Side-chain variants of a nanobody against a fungal yippee-like protein

The target was a yippee-like protein from fungi. Its site spanned helices, strands and loops, and mixed hydrophobic side chains with charged ones.

Target sequence: MGFTYRAYLDEEAKRCKIYACSKCNSHLSTFDYLISKDFHGVHGKAYLFENVVNIVVSHESEVREMTTGKHLIRYISCSGCDEELGWKYIKAYERDQKYKEGKFILEKCGLEQIVSVARDRILK

The binder was a 116-residue nanobody with this starting sequence: QLQLVESGGGLVQAGGSMRLSCAASGSLPFYKDGWHRQAPGKQRELVAAIFMGGPDYDDSVKGRFTISRDNTKNTVYLQMNSLKVEDTAVYYCARRDLGRSGKRYWGQGTQVTVSS

In silico complex, binder last:
Amino acid sequence: MGFTYRAYLDEEAKRCKIYACSKCNSHLSTFDYLISKDFHGVHGKAYLFENVVNIVVSHESEVREMTTGKHLIRYISCSGCDEELGWKYIKAYERDQKYKEGKFILEKCGLEQIVSVARDRILK
Amino acid sequence: QLQLVESGGGLVQAGGSMRLSCAASGSLPFYKDGWHRQAPGKQRELVAAIFMGGPDYDDSVKGRFTISRDNTKNTVYLQMNSLKVEDTAVYYCARRDLGRSGKRYWGQGTQVTVSS
Repeated sequence: MGFTYRAYLDEEAKRCKIYACSKCNSHLSTFDYLISKDFHGVHGKAYLFENVVNIVVSHESEVREMTTGKHLIRYISCSGCDEELGWKYIKAYERDQKYKEGKFILEKCGLEQIVSVARDRILK
Repeated sequence: QLQLVESGGGLVQAGGSMRLSCAASGSLPFYKDGWHRQAPGKQRELVAAIFMGGPDYDDSVKGRFTISRDNTKNTVYLQMNSLKVEDTAVYYCARRDLGRSGKRYWGQGTQVTVSS
């Protein structure tokens, strides 16, 4: 018998808002990990994050020509419900775009925000 | 080593304004800046951040606080308007390396006290 690993960002939620999968509410990332909201994905606006949890990274890489130049990416999906979420940047070919390497795009349409929970209202 | 020094804190009446400054010494090729605050009995929380796509804010301060950066002075600012008693906290600036390390550098903090 196996079980599915699922990360929870409860300690992070005490410090800032959480982004979750809009379909299954799996925690994906935080405001603290948000790098930029000024990105575009397949389905509209997209957000660049430093770190993301509860995802599956595709084994297949793809070269995409973007307005900022050529990038090697791998698509990512929610580990809880298989919803397509965005991609991971594997390589940026332009020097001024190298900060993207290892970072994650989550499309806004697949995200829901979870309001921060005050520490002093939750006793453990 | 990168150092951050906050200034501008103090006592202000509710409804007032205050501007915090954070002077950075040292250099990183890619980074983001943020202002965090820690009220008594609470954990430190991120309230404003500024990065390549512009600023963003926690909902509790949106519309009242403005983060900005002067790259020629290597300084980040937090303009706080319409201050409330619940904004009372120690405010810390932070710079996070977006490169290989991911390390966050903190200032010492500056006290902001809002009296009614």

All structures and binding outcomes described here were predicted by computation, and none was measured in an assay. Residues are numbered sequentially along each chain, not by an antibody scheme.

At the start, the nanobody's three complementarity-determining regions (CDRs) and part of its framework gathered around the target segment from F31 to K37. They also reached target K14, R15, E50, D96, Y99 and K103. Each design was made from, and compared with, the best one so far, called the incumbent.

Design 1. Following R104→G, the complex showed improved predicted binding. This CDR3 arginine had formed a salt bridge with target D32, whereas glycine made no lasting contact. Binder R96 also lost its bridge to D32, but binder K32 gained one to target E50, binder L98 packed against E50, and binder D56 met target L34. Removing the long side chain may have let its neighbours settle more favorably. This design became the incumbent.

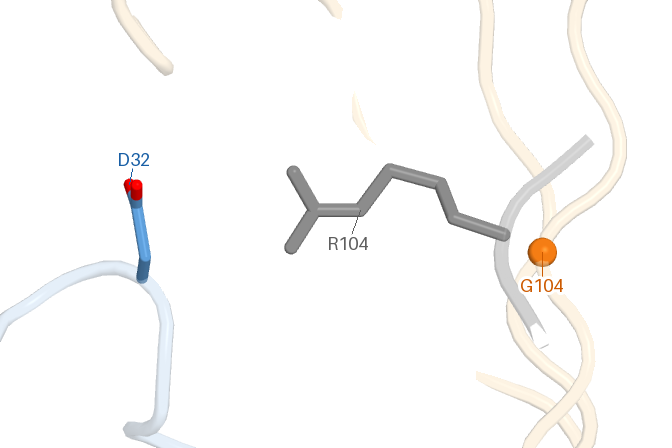
R104→G near target D32, with the old side chain in gray, the new residue in orange and the target in blue. These views use one predicted model apiece and draw its polar contacts as dashes; a bond that most other predictions lack is treated as absent in the text.

Design 2. After R96→K, the binder was predicted to hold the target far more loosely than the incumbent did. In CDR3, R96 had formed a salt bridge with target E50, and with lysine no reliable binding arrangement emerged. Positive charge alone seemed insufficient, perhaps because lysine lacks the reach and hydrogen-bonding geometry of arginine's guanidinium group.

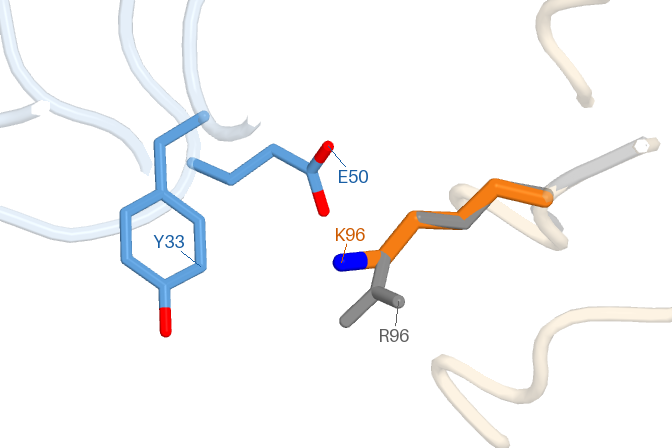
R96→K laid onto the incumbent's pose, with target Y33 and E50.

Design 3. The F30→V variant's affinity was estimated to be close to that of the incumbent. The CDR1 phenylalanine had rested against target D96 and Y99, while valine reached only Y99. Binder K32 and L98 also lost their contacts with target E50. A smaller hydrophobic group apparently sufficed, although the contacts did not explain why these losses cost so little. F30 was retained.

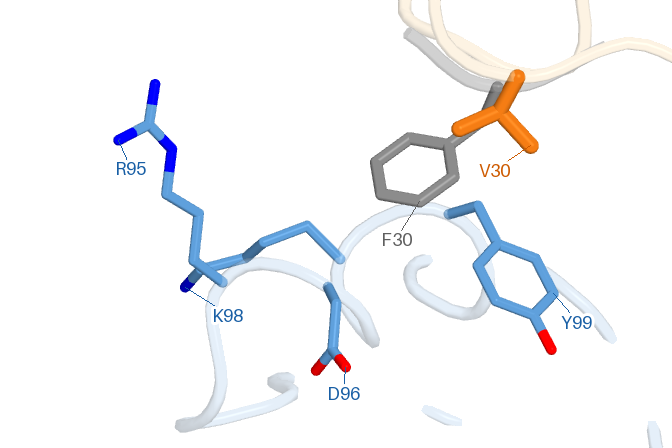
F30→V beside target R95, D96, K98 and Y99.

Design 4. When K32→A was modeled, it appeared to impair binding severely. This CDR1 lysine had hydrogen-bonded to the backbone of target D32 and L34 while pairing with target E50. Alanine's methyl group can do neither, which probably explains why the variant could not be placed on the target with confidence.

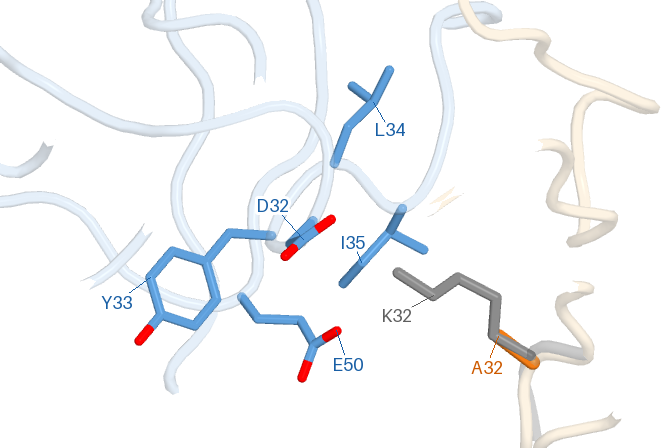
K32→A laid onto the incumbent's pose, with target D32, Y33, L34, I35 and E50.

Design 5. Following R96→N, the complex showed greatly impaired predicted binding. Asparagine is polar, but it is short and neutral, and so could not reproduce the arginine's salt bridge to target E50. No dependable structure was obtained, and R96 stayed.

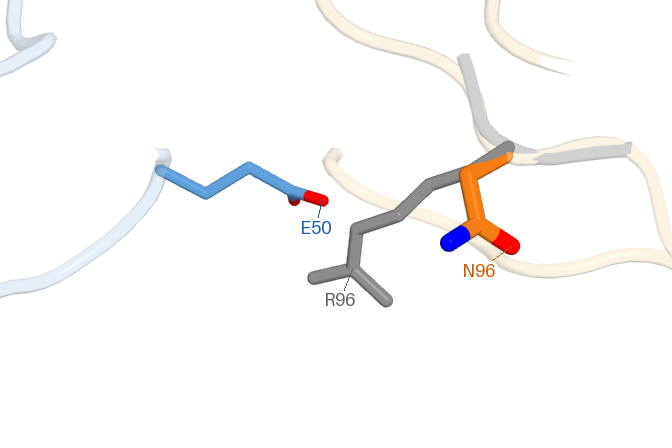
R96→N laid onto the incumbent's pose, with target E50.

Design 6. After R96→Y, the binder was expected to grip the target much more loosely than the incumbent did. Its position on the target became uncertain. Tyrosine offered bulk and a hydroxyl but no charge to pair with target E50, suggesting that filling the space was not enough.

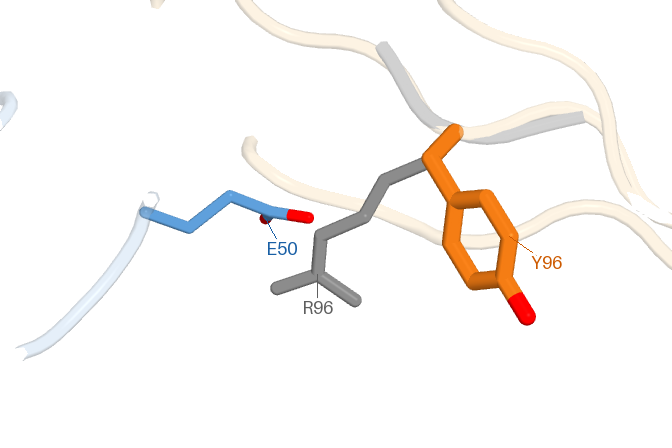
R96→Y laid onto the incumbent's pose, with target E50.

Design 7. The K32→N variant's affinity was estimated to be far lower than that of the incumbent, and no convincing complex emerged. An amide can donate hydrogen bonds, but asparagine was probably too short to reach the backbone of target D32 and L34, and it had no charge for target E50.

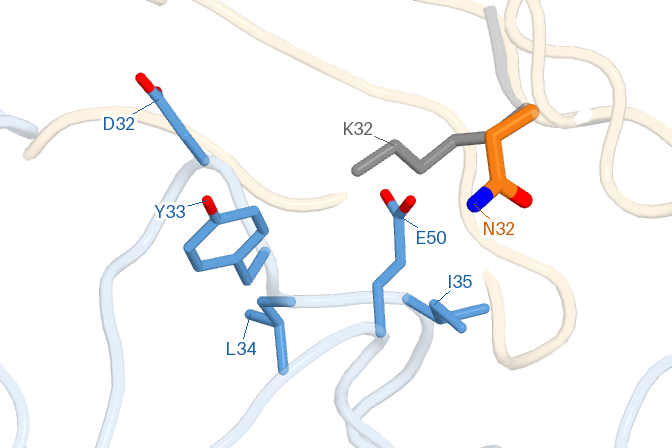
K32→N laid onto the incumbent's pose, with target D32, Y33, L34, I35 and E50.

Design 8. The mutation modeled here was R96→E, and it appeared to weaken binding drastically. It replaced the positive partner of target E50 with a carboxylate, which would be expected to repel it. The binder had no well-defined placement, so repulsion remained an inference. The incumbent was still design 1.

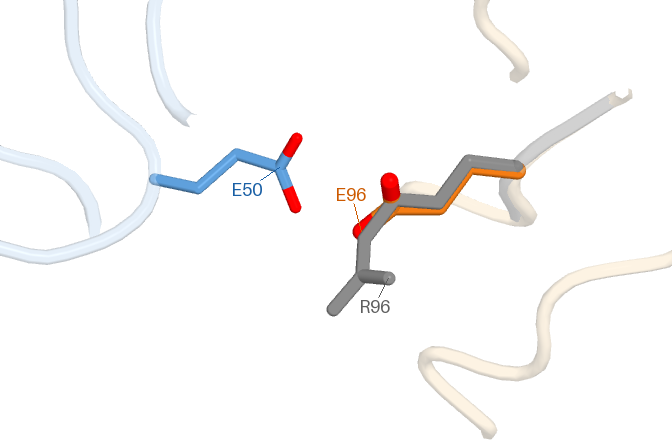
R96→E laid onto the incumbent's pose, with target E50.

Design 9. Following G54→S, the complex showed improved computed binding. The CDR2 glycine had only grazed target D38, whereas serine hydrogen-bonded to it. A small hydroxyl suits a nearby carboxylate, and the new bond seemingly outweighed the loss of the salt bridge between binder D56 and target K37. The mutation joined R104→G in the new incumbent.

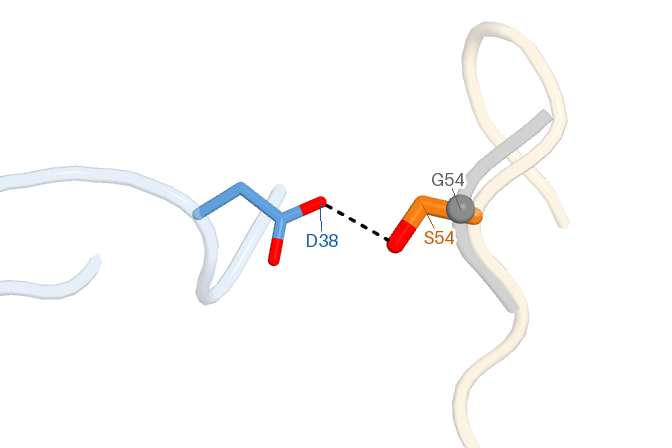
G54→S beside target D38.

Design 10. After L98→Q, the binder was predicted to hold on far more loosely than the incumbent did. The CDR3 leucine had packed against target I35 and E50 and made a backbone hydrogen bond to target K103. Glutamine gave no trustworthy arrangement. Its polar amide was probably a poor partner for I35, and the backbone bond may have depended on that packing.

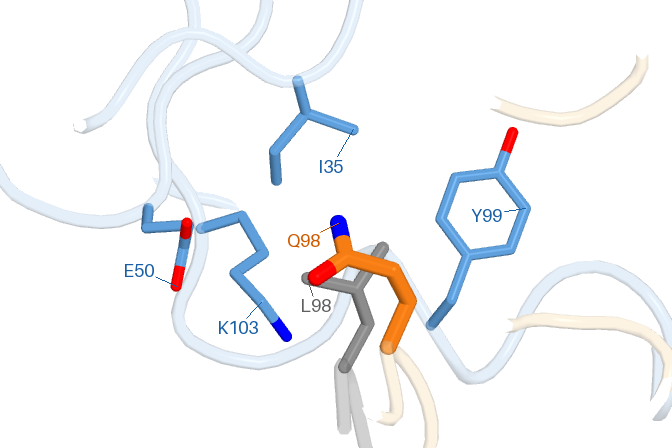
L98→Q laid onto the incumbent's pose, with target I35, E50, Y99 and K103.

Design 11. With K32→N, now made in the presence of binder S54, affinity was estimated to be far below that of the incumbent. Asparagine merely brushed target L34 and I35, without the lysine's backbone hydrogen bonds or its bridge to target E50. Binder L98 also lost contact with E50. The serine evidently could not compensate, and K32 stayed.

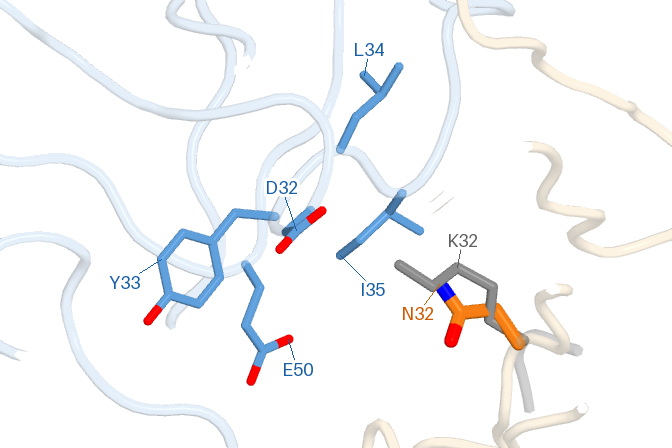
K32→N among target D32, Y33, L34, I35 and E50.

Design 12. When D56→N was modeled, it appeared to enhance binding. At this CDR2 position both residues lay against target F31, L34 and K37, so the contacts alone did not explain the gain. The aspartate had already lost its bridge to K37, and a neutral amide of similar shape may have been less costly to bury beside hydrophobic residues. N56 was carried forward.

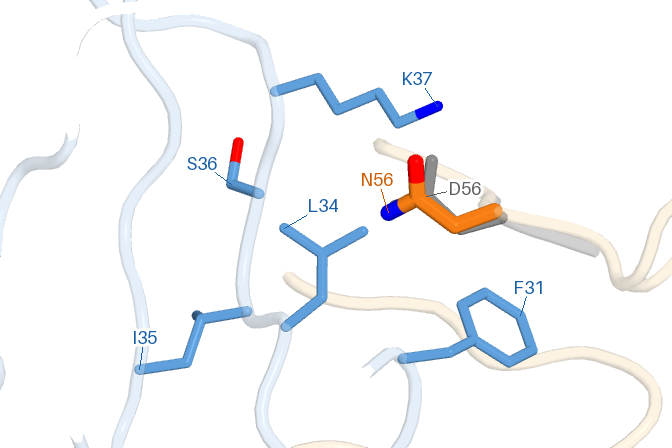
D56→N beside target F31, L34, I35, S36 and K37.

Design 13. Following N56→Y, the complex showed sharply impaired predicted binding. Yet tyrosine kept the contacts with target F31, L34 and K37 and added a hydrogen bond to the L34 backbone, while binder D58 came against F31. These gains did not account for the outcome. Accommodating the large ring may have strained the fit, and N56 was kept.

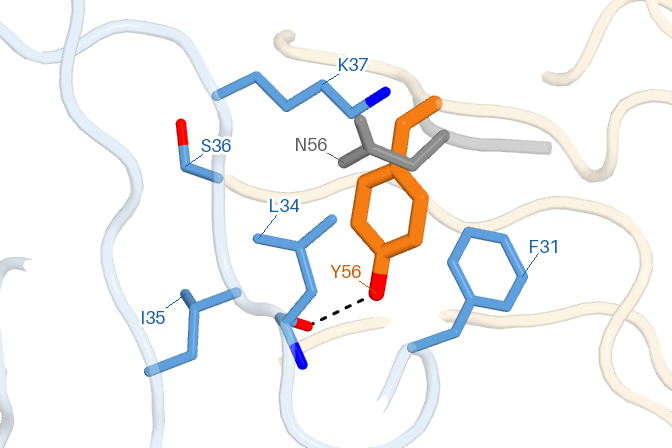
N56→Y beside target F31, L34, I35, S36 and K37.

Design 14. After Y57→M, the binder was predicted to hold the target about as tightly as the incumbent did. The CDR2 tyrosine had only skimmed target K17 and F31, and methionine skimmed F31 alone. Binder D58 gained packing against F31 without evident benefit. The position seemed peripheral, and Y57 remained.

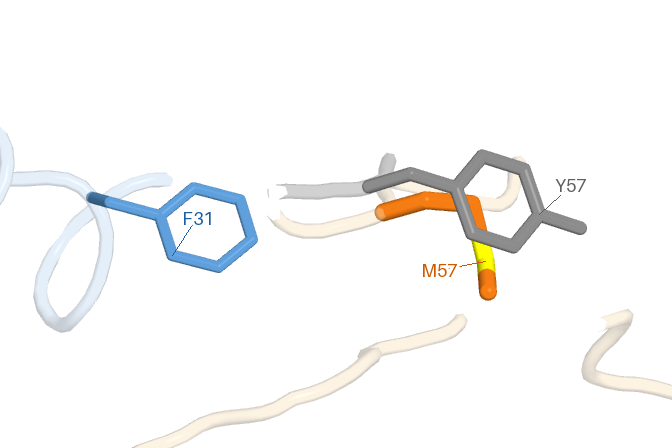
Y57→M near target F31.

Design 15. The F30→G variant's affinity was estimated to be lower than that of the incumbent. Glycine gave up the packing against both target D96 and Y99. Since valine had kept the Y99 contact and been tolerated, some hydrophobic cover for that ring appeared useful. The mutation was not adopted.

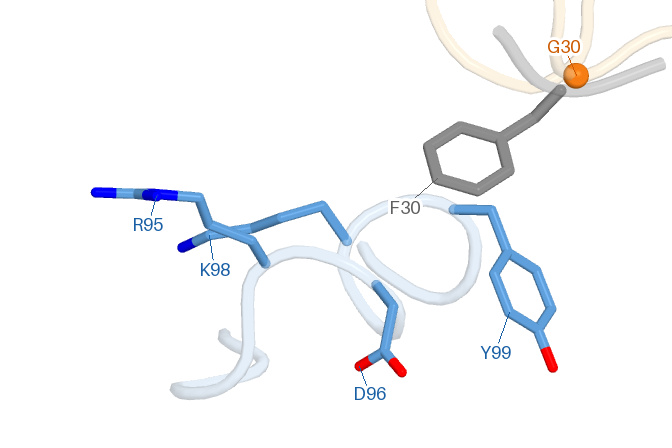
F30→G beside target R95, D96, K98 and Y99.

Design 16. The mutation modeled in this case was F51→S, and it appeared to impair binding. The CDR2 phenylalanine had sat against target I35 and Y99, whereas serine scarcely reached I35. Binder N56 also lost its contact with target F31. A small polar group probably left this hydrophobic surface poorly covered, and F51 was retained.

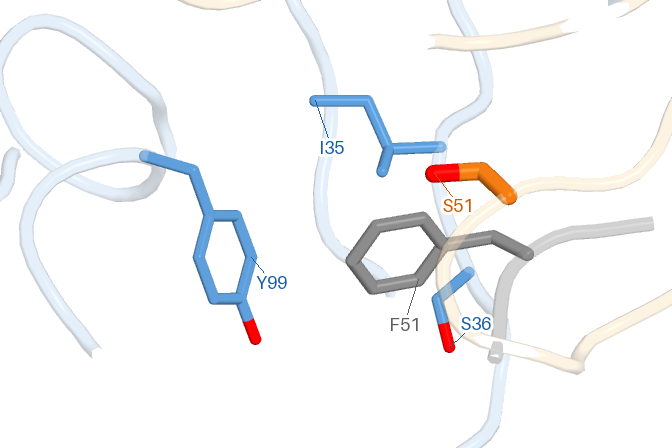
F51→S beside target I35, S36 and Y99.

The best design overall was design 12, carrying R104→G + G54→S + D56→N. It was predicted to bind far better than the starting nanobody, and its interface was modeled with confidence.

Final sequence: QLQLVESGGGLVQAGGSMRLSCAASGSLPFYKDGWHRQAPGKQRELVAAIFMGSPNYDDSVKGRFTISRDNTKNTVYLQMNSLKVEDTAVYYCARRDLGRSGKGYWGQGTQVTVSS

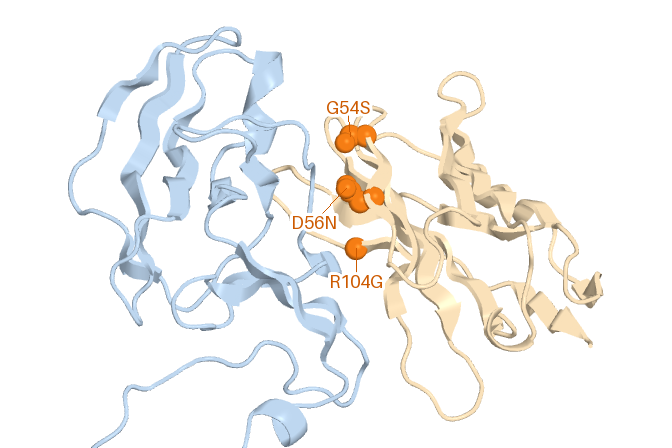
The final complex, with the target in pale blue, the binder in pale orange and the changes R104→G + G54→S + D56→N as orange spheres.

For this target, the predictions favored a binder anchored by K32, R96 and L98. Binder position 32 called for a long, positive side chain that reached both target E50 and the backbone of target D32 and L34. Position 96 called for arginine opposite E50, with even lysine falling far short, and position 98 favored leucine against target I35. Around these anchors, binder F51 covered target I35 and Y99, while either phenylalanine or valine at binder position 30 met Y99.

The predictions also favored a small hydrogen-bond donor at binder position 54, facing target D38, a compact neutral amide at 56, and glycine over arginine at 104. In the framework, binder E45 and D59 paired with target R15 and K17 respectively, and binder L46 packed against target F31 and D32, although these positions were never varied. The changes to avoid were shortening or neutralizing the basic anchors, placing an acid opposite target E50, making binder position 51 or 98 polar, removing the side chain at 30, and putting a bulky ring at 56.